# Editing a nanobody against a Micromonospora haikouensis tetratricopeptide repeat-containing protein

The target was a tetratricopeptide repeat-containing protein from Micromonospora haikouensis.

Target sequence: MYLNRTLRLVPTTKVRDRATYVIRRASAQAQLGEADHAASLLAEAIPLIREAPSERNLRRVVRARQRLPFTKIDPRARALDAQLATLGA

Starting nanobody, numbered sequentially rather than by an antibody scheme: QVQLVESGGGLVQAGGSLRLSCAASGSISSDDSMGWYRQAPGKERELVAAIYLSLLTIYADSVKGRFTISRDNAKNTVYLQMNSLKPEDTAVYYCNFINSRGSGGDTAESYYWGKGTPVTVSS

This is the structural model for those sequences.
């Protein structure tokens, strides 16, 4: 008997799969030369990784970041790297 | 190709310390990622600590404040300083190297593992 049901949180596996999808899109955009779009997608993936931690997705976002053509001093790289650092302890 | 040589494991009393080393050789970049995993009998291999892109350091919650990962880029060596050891830290510790520039994404060819160094913490 379920008279009162709270809304269920989105399952962790769905959030983890969403993060995987977004990261893979970012990599594809980077390969097409769409660097700003790729960076935006990686920024969207970071909160998903934080919500559903996955060592594999952490490795994926790191590798996708490496494919971006920005130098470390580029403001876009600095902004993204600051966000990535929030995934650490 | 990458080769990993681990050292520093052994038997230690609870409350003691050990320092693990993992020297990497081969096609290595300072931006490549290195880390430590462990596997206790009957358990899955789990991440202990990693340094990604010389930028991001991750620790498992169970080791935060007790373990410190560091990297010497001149020697291509990653270290795990383990302090305040507990019996539940008993495991085989594996060095891991992640080739961030490998093609094909998340394949086995993108990951290299050491042979493991056993650590036993007695009470």

All structures and outcomes here were computed, and none was checked by experiment.

## I58->R

The I58->R mutant ranked higher than the starting nanobody. In CDR2, isoleucine had rested against target L58. Arginine kept that contact and added a salt bridge to target E55, although binder Y37 stopped packing against that glutamate. Arginine probably suited the spot because its hydrocarbon stem could lie along the leucine while its charged tip reached the acid. This mutant became the running best.

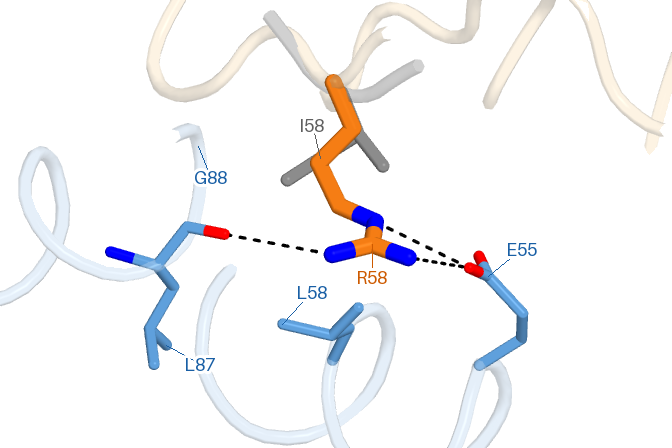
I58->R beside target E55, L58, L87 and G88, with the old side chain gray, the new one orange and target residues blue. Dashes in these pictures mark polar contacts in a single prediction; only those that persist from model to model count as bonds in the text.

## L53->V/G104->K

Combining L53->V with G104->K gave a large predicted loss. L53 in CDR2 had touched target V62 and Q66, while G104 in CDR3 only grazed target S27, Q31 and R67. The mutant could not be placed reliably on the target. A lysine near R67 may have been repelled, but its effect could not be separated from that of the shorter valine.

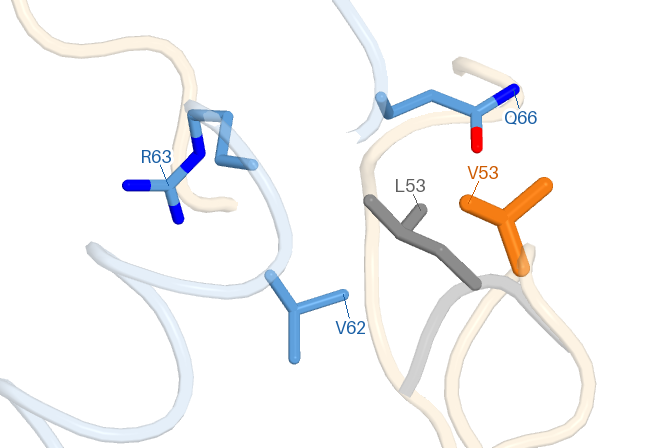
L53->V overlaid on the earlier design's pose, near target V62, R63 and Q66.

## R58->F/D106->Q

R58->F/D106->Q ranked far lower than the running best. Binder R58 had formed a salt bridge with target E55, and D106 in CDR3 had paired with target R24, R56 and R60. No dependable pose emerged. Both replacements were neutral, so the loss of charge pairing at separate parts of the site was a plausible cause.

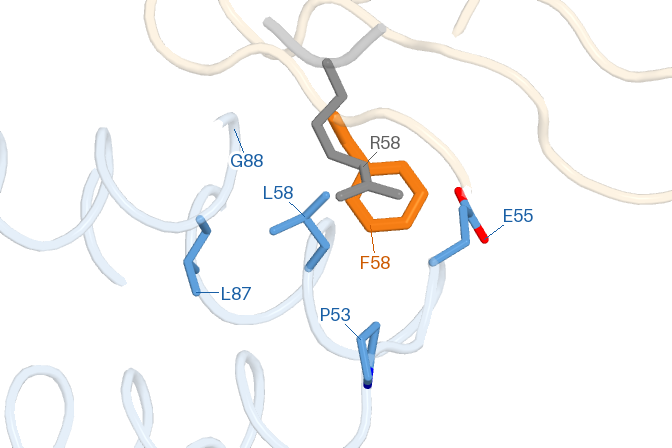
R58->F with target P53, E55, L58, L87 and G88.

## Y52->D

On its own, Y52->D made a much poorer predicted binder. This CDR2 tyrosine had hydrogen-bonded to target E55 and lain against target R59 and V62. The mutant's placement was uncertain, but aspartate presumably could not cover the same surface, and it would have brought a negative charge close to E55.

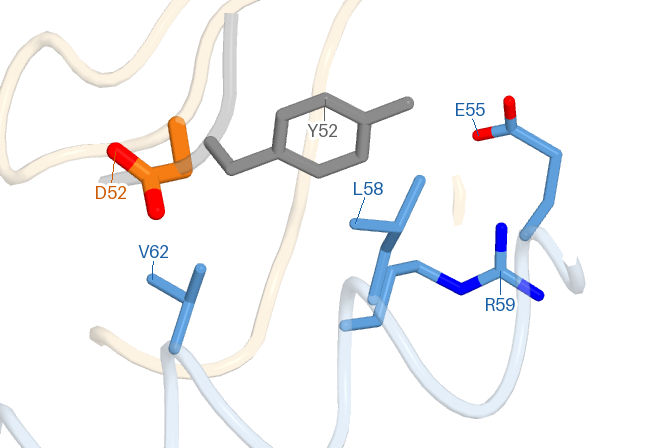
Y52->D superimposed on the earlier design's pose, among target E55, L58, R59 and V62.

## R58->M

R58->M was far inferior by the score. Arginine had engaged both target E55 and target L58, and with methionine the complex could not be modelled confidently. Methionine offered a long, flexible chain without a charge, which suggested that length alone could not replace the salt bridge.

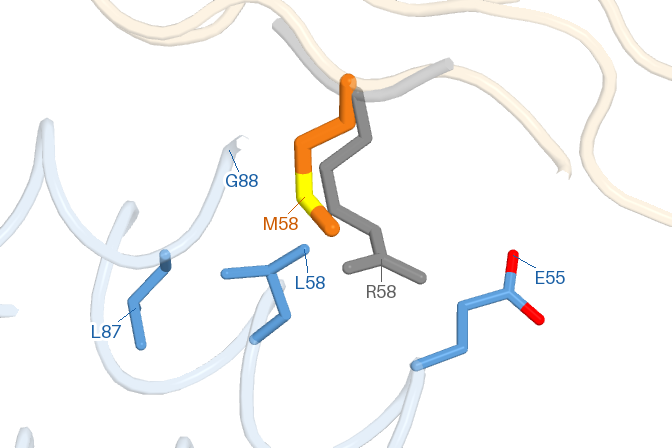
R58->M next to target E55, L58, L87 and G88.

## D31->E/L56->I

The D31->E/L56->I mutant ranked about level with the running best and was not kept. In CDR1, the longer glutamate preserved the salt bridge to target R67 and added one to target R63. In CDR2, isoleucine retained leucine's contacts with target V62 and L87 and also reached L84. Target R63 gained binder G102 and T107 as partners but lost its hydrogen bond to binder S100. These conservative edits seemed tolerated together, though the extra contacts brought no advantage.

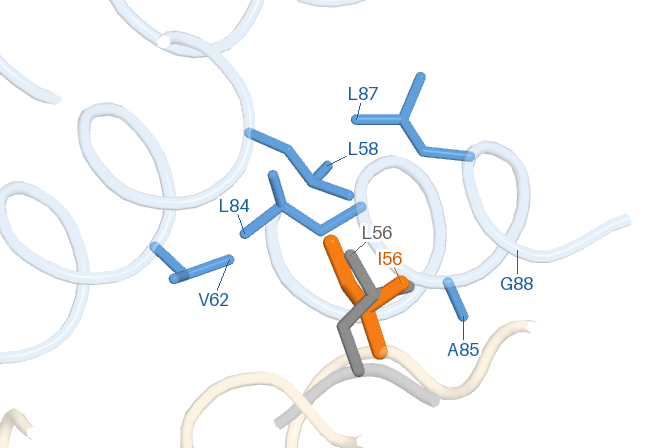
L56->I among target residues including V62, L84 and L87.

## S33->T/Y111->E

S33->T/Y111->E produced a predicted gain. Threonine in CDR1 sat against target R59, as serine had. Y111 in CDR3 had hydrogen-bonded to the same arginine, whereas glutamate found no lasting partner. Elsewhere, binder L55 met target Q66, binder R58 met target L87, and the backbone of binder G102 replaced S100 in hydrogen bonding to target R63.

Contacts at the edited positions did not explain the gain. An extra negative charge may have suited this arginine-rich surface, but neither edit was tested alone. Both joined I58->R in the running best.

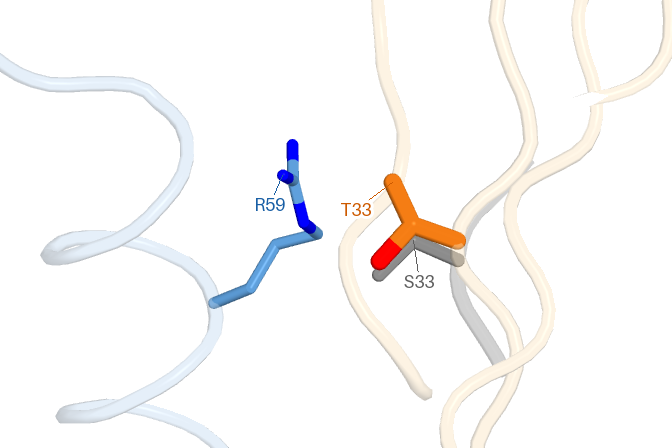
S33->T beside target R59.

## L53->Y/E109->R

A large predicted loss followed L53->Y/E109->R. Binder L53 had nestled against target V62, R63 and Q66, and E109 in CDR3 had formed salt bridges with target R56 and R59. The mutant had no trustworthy pose. Reversing the charge beside those arginines probably caused repulsion, and the bulky tyrosine may also have crowded CDR2.

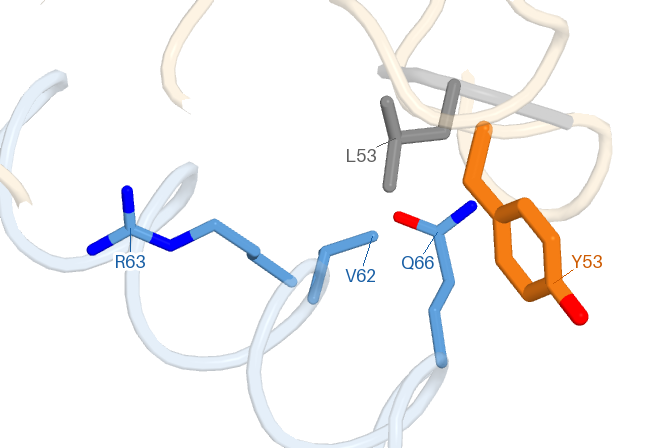
L53->Y with target V62, R63 and Q66.

## L53->D/G102->T

With L53->D/G102->T, the design ranked lower. Aspartate hydrogen-bonded to target Q66 but gave up leucine's contacts with target V62 and R63. In CDR3, threonine traded glycine's backbone hydrogen bond to target R63 for a hydrogen bond to target R67. Target R56 also lost its backbone bond from binder T107 and its packing with binder E109. The new polar contacts apparently did not make up for those lost.

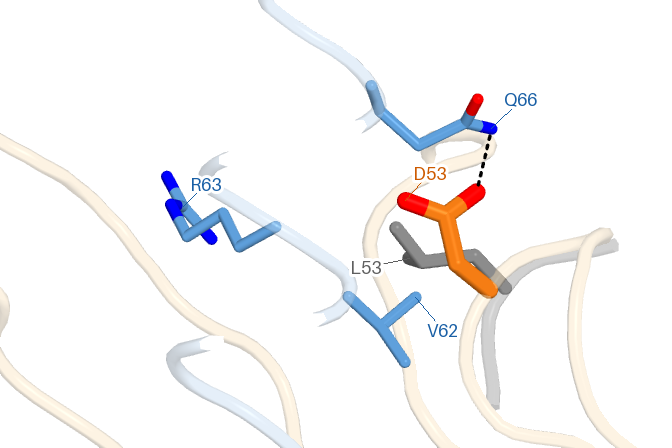
L53->D near target V62, R63 and Q66.

## L55->S/R101->V

L55->S/R101->V was a far poorer predicted binder. L55 in CDR2 had covered target V62, R65 and Q66, while R101 in CDR3 had only brushed target R63. The mutant's position could not be established. Losing leucine's nonpolar surface was one likely cost, although valine could also have changed the shape of CDR3.

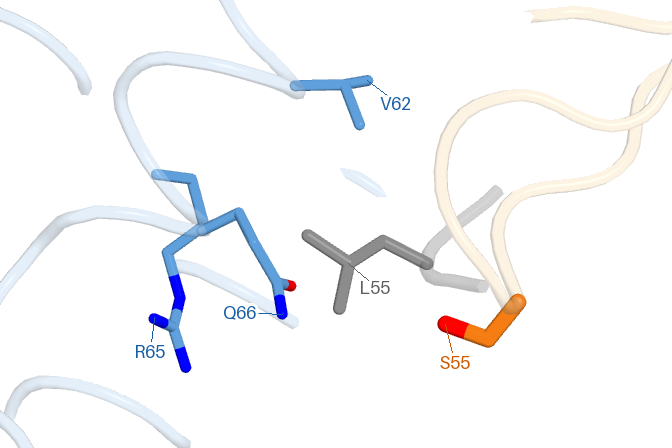
L55->S placed on the earlier design's pose, beside target V62, R65 and Q66.

## T107->D/E109->W

The CDR3 pair T107->D/E109->W ranked much lower. Aspartate formed salt bridges with target R24 and R60, replacing threonine's backbone hydrogen bond to target R56 and its contact with R63. Tryptophan lay against target R59 and R63 but could not reproduce glutamate's salt bridges to R56 and R59. Binder R58 also left target L87, and binder S100 took over from G102 at target R63. An acid at 107 may have been no substitute for one at 109, though the edits were not separated.

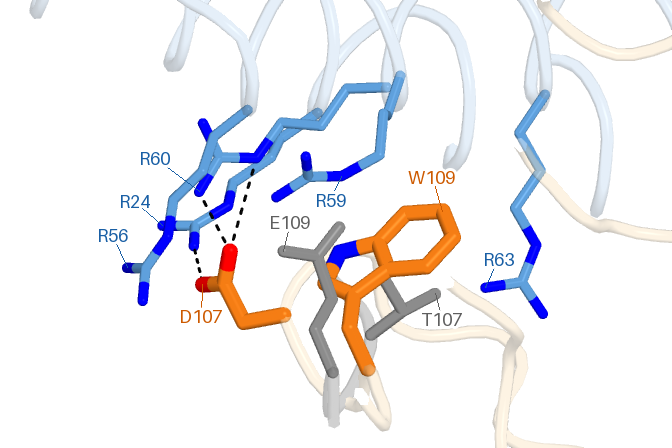
T107->D and E109->W among target R24, R56, R59, R60 and R63.

## Y52->N/L56->M

By the score, Y52->N/L56->M was greatly inferior. Binder Y52 had spanned target E55, L58, R59 and V62, hydrogen bonding to E55, and binder L56 had touched target V62 and L87. No reliable complex was predicted. Asparagine could offer hydrogen bonds but no ring, so the result resembled that of Y52->D, with methionine's share unknown.

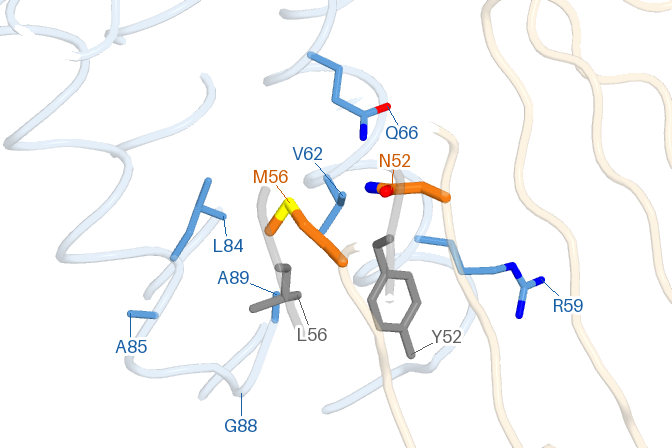
Y52->N and L56->M with target residues including R59, V62, Q66 and L84.

## D31->N/R58->T

D31->N/R58->T brought a predicted loss. Asparagine gave up the salt bridge to target R67 and only skimmed target R63 and Q66. Threonine lost the bridge to target E55 and scarcely reached target L58, L87 and G88. Neutral polar groups seemed a poor exchange for these charge pairs.

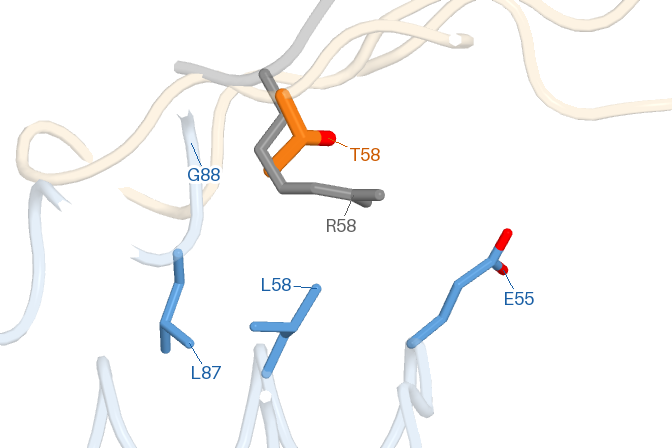
R58->T near target E55, L58, L87 and G88.

## Y52->F/D106->E

The Y52->F/D106->E mutant ranked far lower. Phenylalanine kept the ring but lacked the hydroxyl available for hydrogen bonding to target E55. Binder D106 had made only marginal contact with target R56 and R60 in the running best, and glutamate preserved its charge. The hydroxyl was therefore a reasonable suspect, but with paired edits and an unresolved pose, that remained an inference.

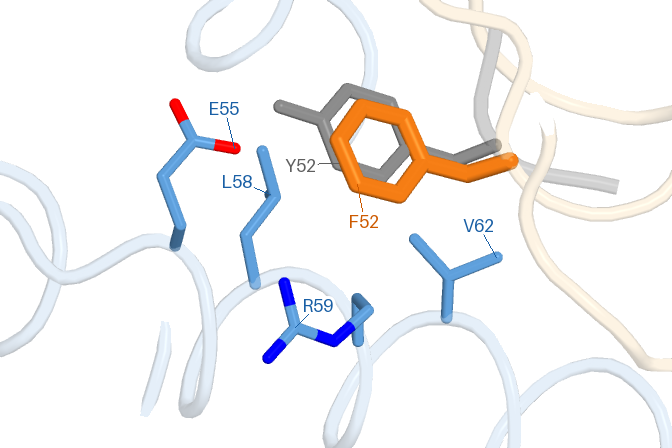
Y52->F among target E55, L58, R59 and V62.

## S103->N

S103->N left the ranking essentially unchanged. This CDR3 residue stayed at the fringe, grazing target Q31 and R63 as serine and target R67 as asparagine. Binder D106 and E109 gained salt bridges to target R60 and R63, respectively, while binder G102 lost its backbone bond to R63. The changes may have offset each other, and the edit was not carried forward.

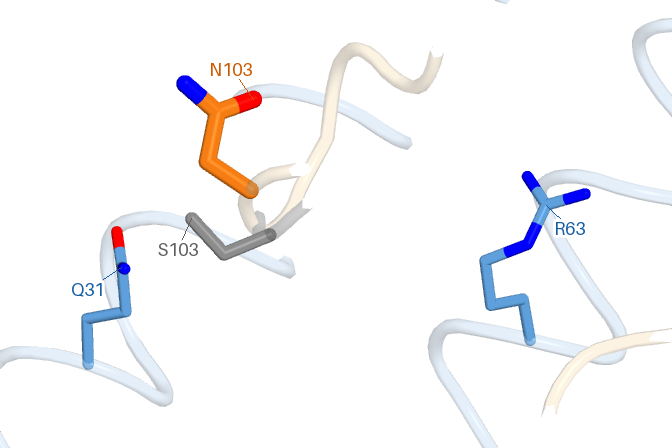
S103->N beside target Q31 and R63.

## L53->G/I98->V

L53->G/I98->V gave a large predicted gain. Leucine had pressed against target V62, R63 and Q66, whereas glycine hardly touched the target. Valine in CDR3 kept isoleucine's contact with target R59. The new interactions appeared in CDR1, where the backbone of binder S30 hydrogen-bonded to target Q66, and binder D31 bonded to Q66 and settled against target R63.

Removing the leucine side chain may have given the loops room or flexibility to fit around Q66, although the smaller valine could have contributed too. Both edits entered the running best.

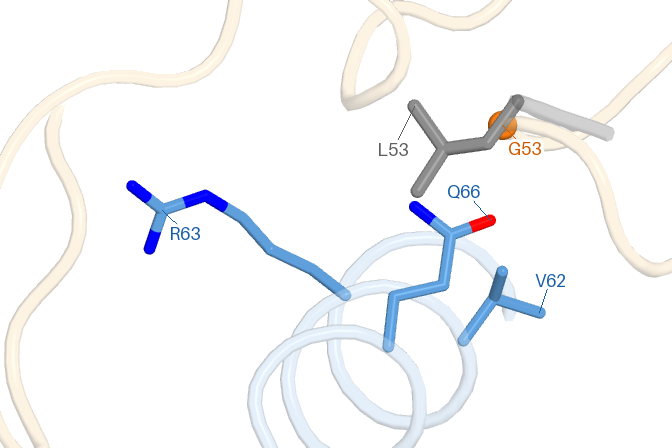
L53->G with target V62, R63 and Q66.

## D31->Q/G53->H

D31->Q/G53->H made a much poorer predicted binder than the new running best. Binder D31 had held salt bridges to target R63 and R67 and a hydrogen bond to target Q66, but glutamine merely brushed the arginines. Histidine made closer contact than glycine with target V62 and hydrogen-bonded to Q66, while the backbones of binder S30 and S54 lost their bonds to Q66. The ring may have displaced those partners, compounding the loss of charge.

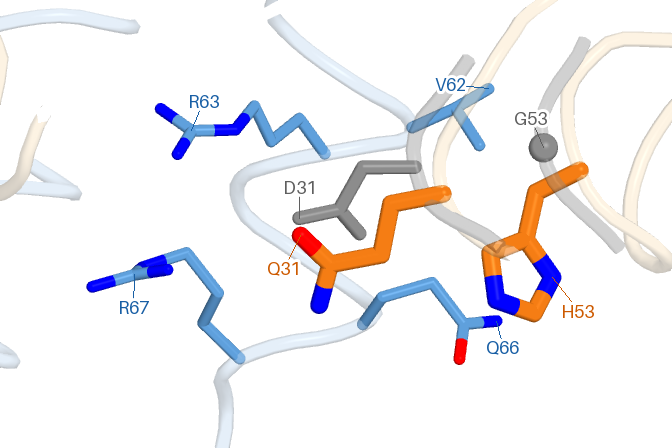
D31->Q and G53->H near target V62, R63, Q66 and R67.

## L56->S/G105->W

L56->S/G105->W was far inferior by the score. Binder L56 had occupied the nonpolar patch at target V62 and L87, while G105 in CDR3 lay just within reach of target R24, S27 and Q31. The prediction did not settle on a convincing pose. Serine was probably too small and polar for the patch, and tryptophan may not have fitted the loop.

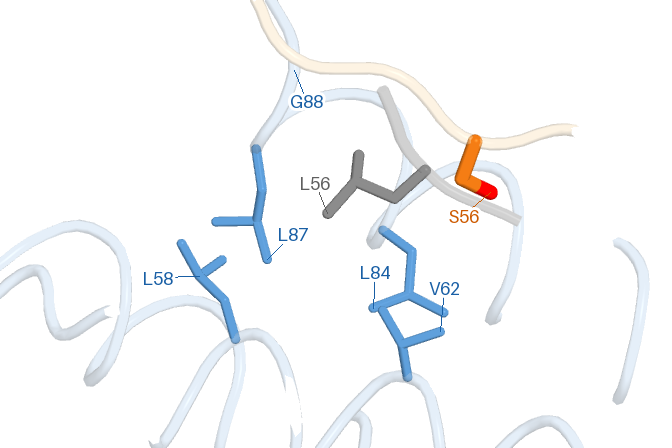
L56->S overlaid on the earlier design's pose, with target L58, V62, L84, L87 and G88.

## G53->P

The single edit G53->P ranked far lower. Proline packed against target V62, which glycine had only grazed, and binder D106 gained contact with target R24. However, binder Y52 lost its packing with target E55, and binder L55 lost its packing with target R65 and Q66. Proline's constrained backbone probably distorted CDR2 at the expense of the residues on either side.

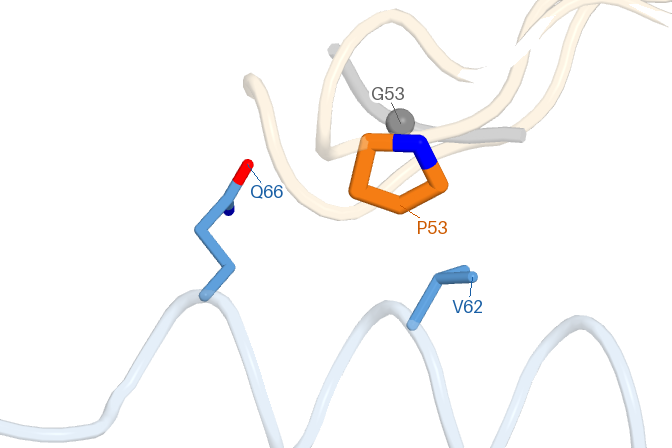
G53->P beside target V62 and Q66.

## The design with S33->T/L53->G/I58->R/I98->V/Y111->E

The overall best design carried these five edits, ranked far higher than the starting nanobody and had a confidently predicted interface.

Final sequence: QVQLVESGGGLVQAGGSLRLSCAASGSISSDDTMGWYRQAPGKERELVAAIYGSLLTRYADSVKGRFTISRDNAKNTVYLQMNSLKPEDTAVYYCNFVNSRGSGGDTAESEYWGKGTPVTVSS

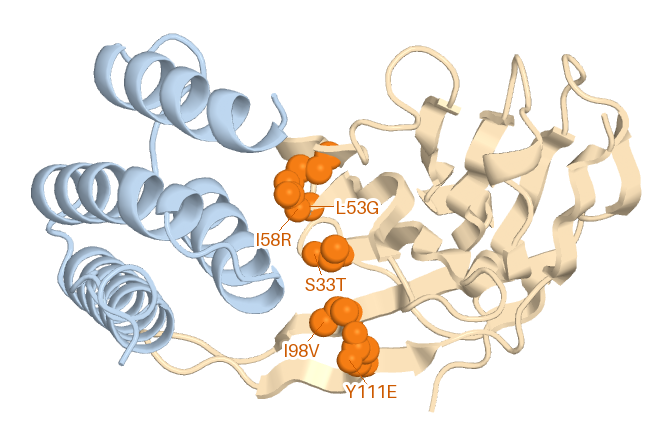
The whole final complex, with the target pale blue, the binder pale orange and side chains that differ from the start as orange spheres.

## What this target wanted from a binder

The predictions favored acidic binder residues facing the target's arginines: D31 at target R63 and R67, E109 at target R56 and R59, and D106, whose partners varied, at target R24. Target E55 called for the opposite charge, supplied by binder R58, along with a hydrogen bond from binder Y52. Arginine at 58 and tyrosine at 52 both had support from single edits, whereas the case for the acids rested on contacts and paired edits.

For packing, the predictions favored the ring of binder Y52 and aliphatic side chains at binder 55 and 56, which together covered the surface around target V62, R65, Q66 and L87. Binder T33 and V98 rested against target R59. Glycine was preferred at binder 53, apparently because it let binder S30, D31 and S54 hydrogen-bond to target Q66.

The designs to avoid, by these predictions, were those that neutralized or reversed the paired charges, trimmed binder Y52, put serine in place of the CDR2 leucines, or placed a bulky or rigid residue at binder 53. A new contact at an edited position was a poor guide by itself, since it could coincide with losses in the surrounding loops.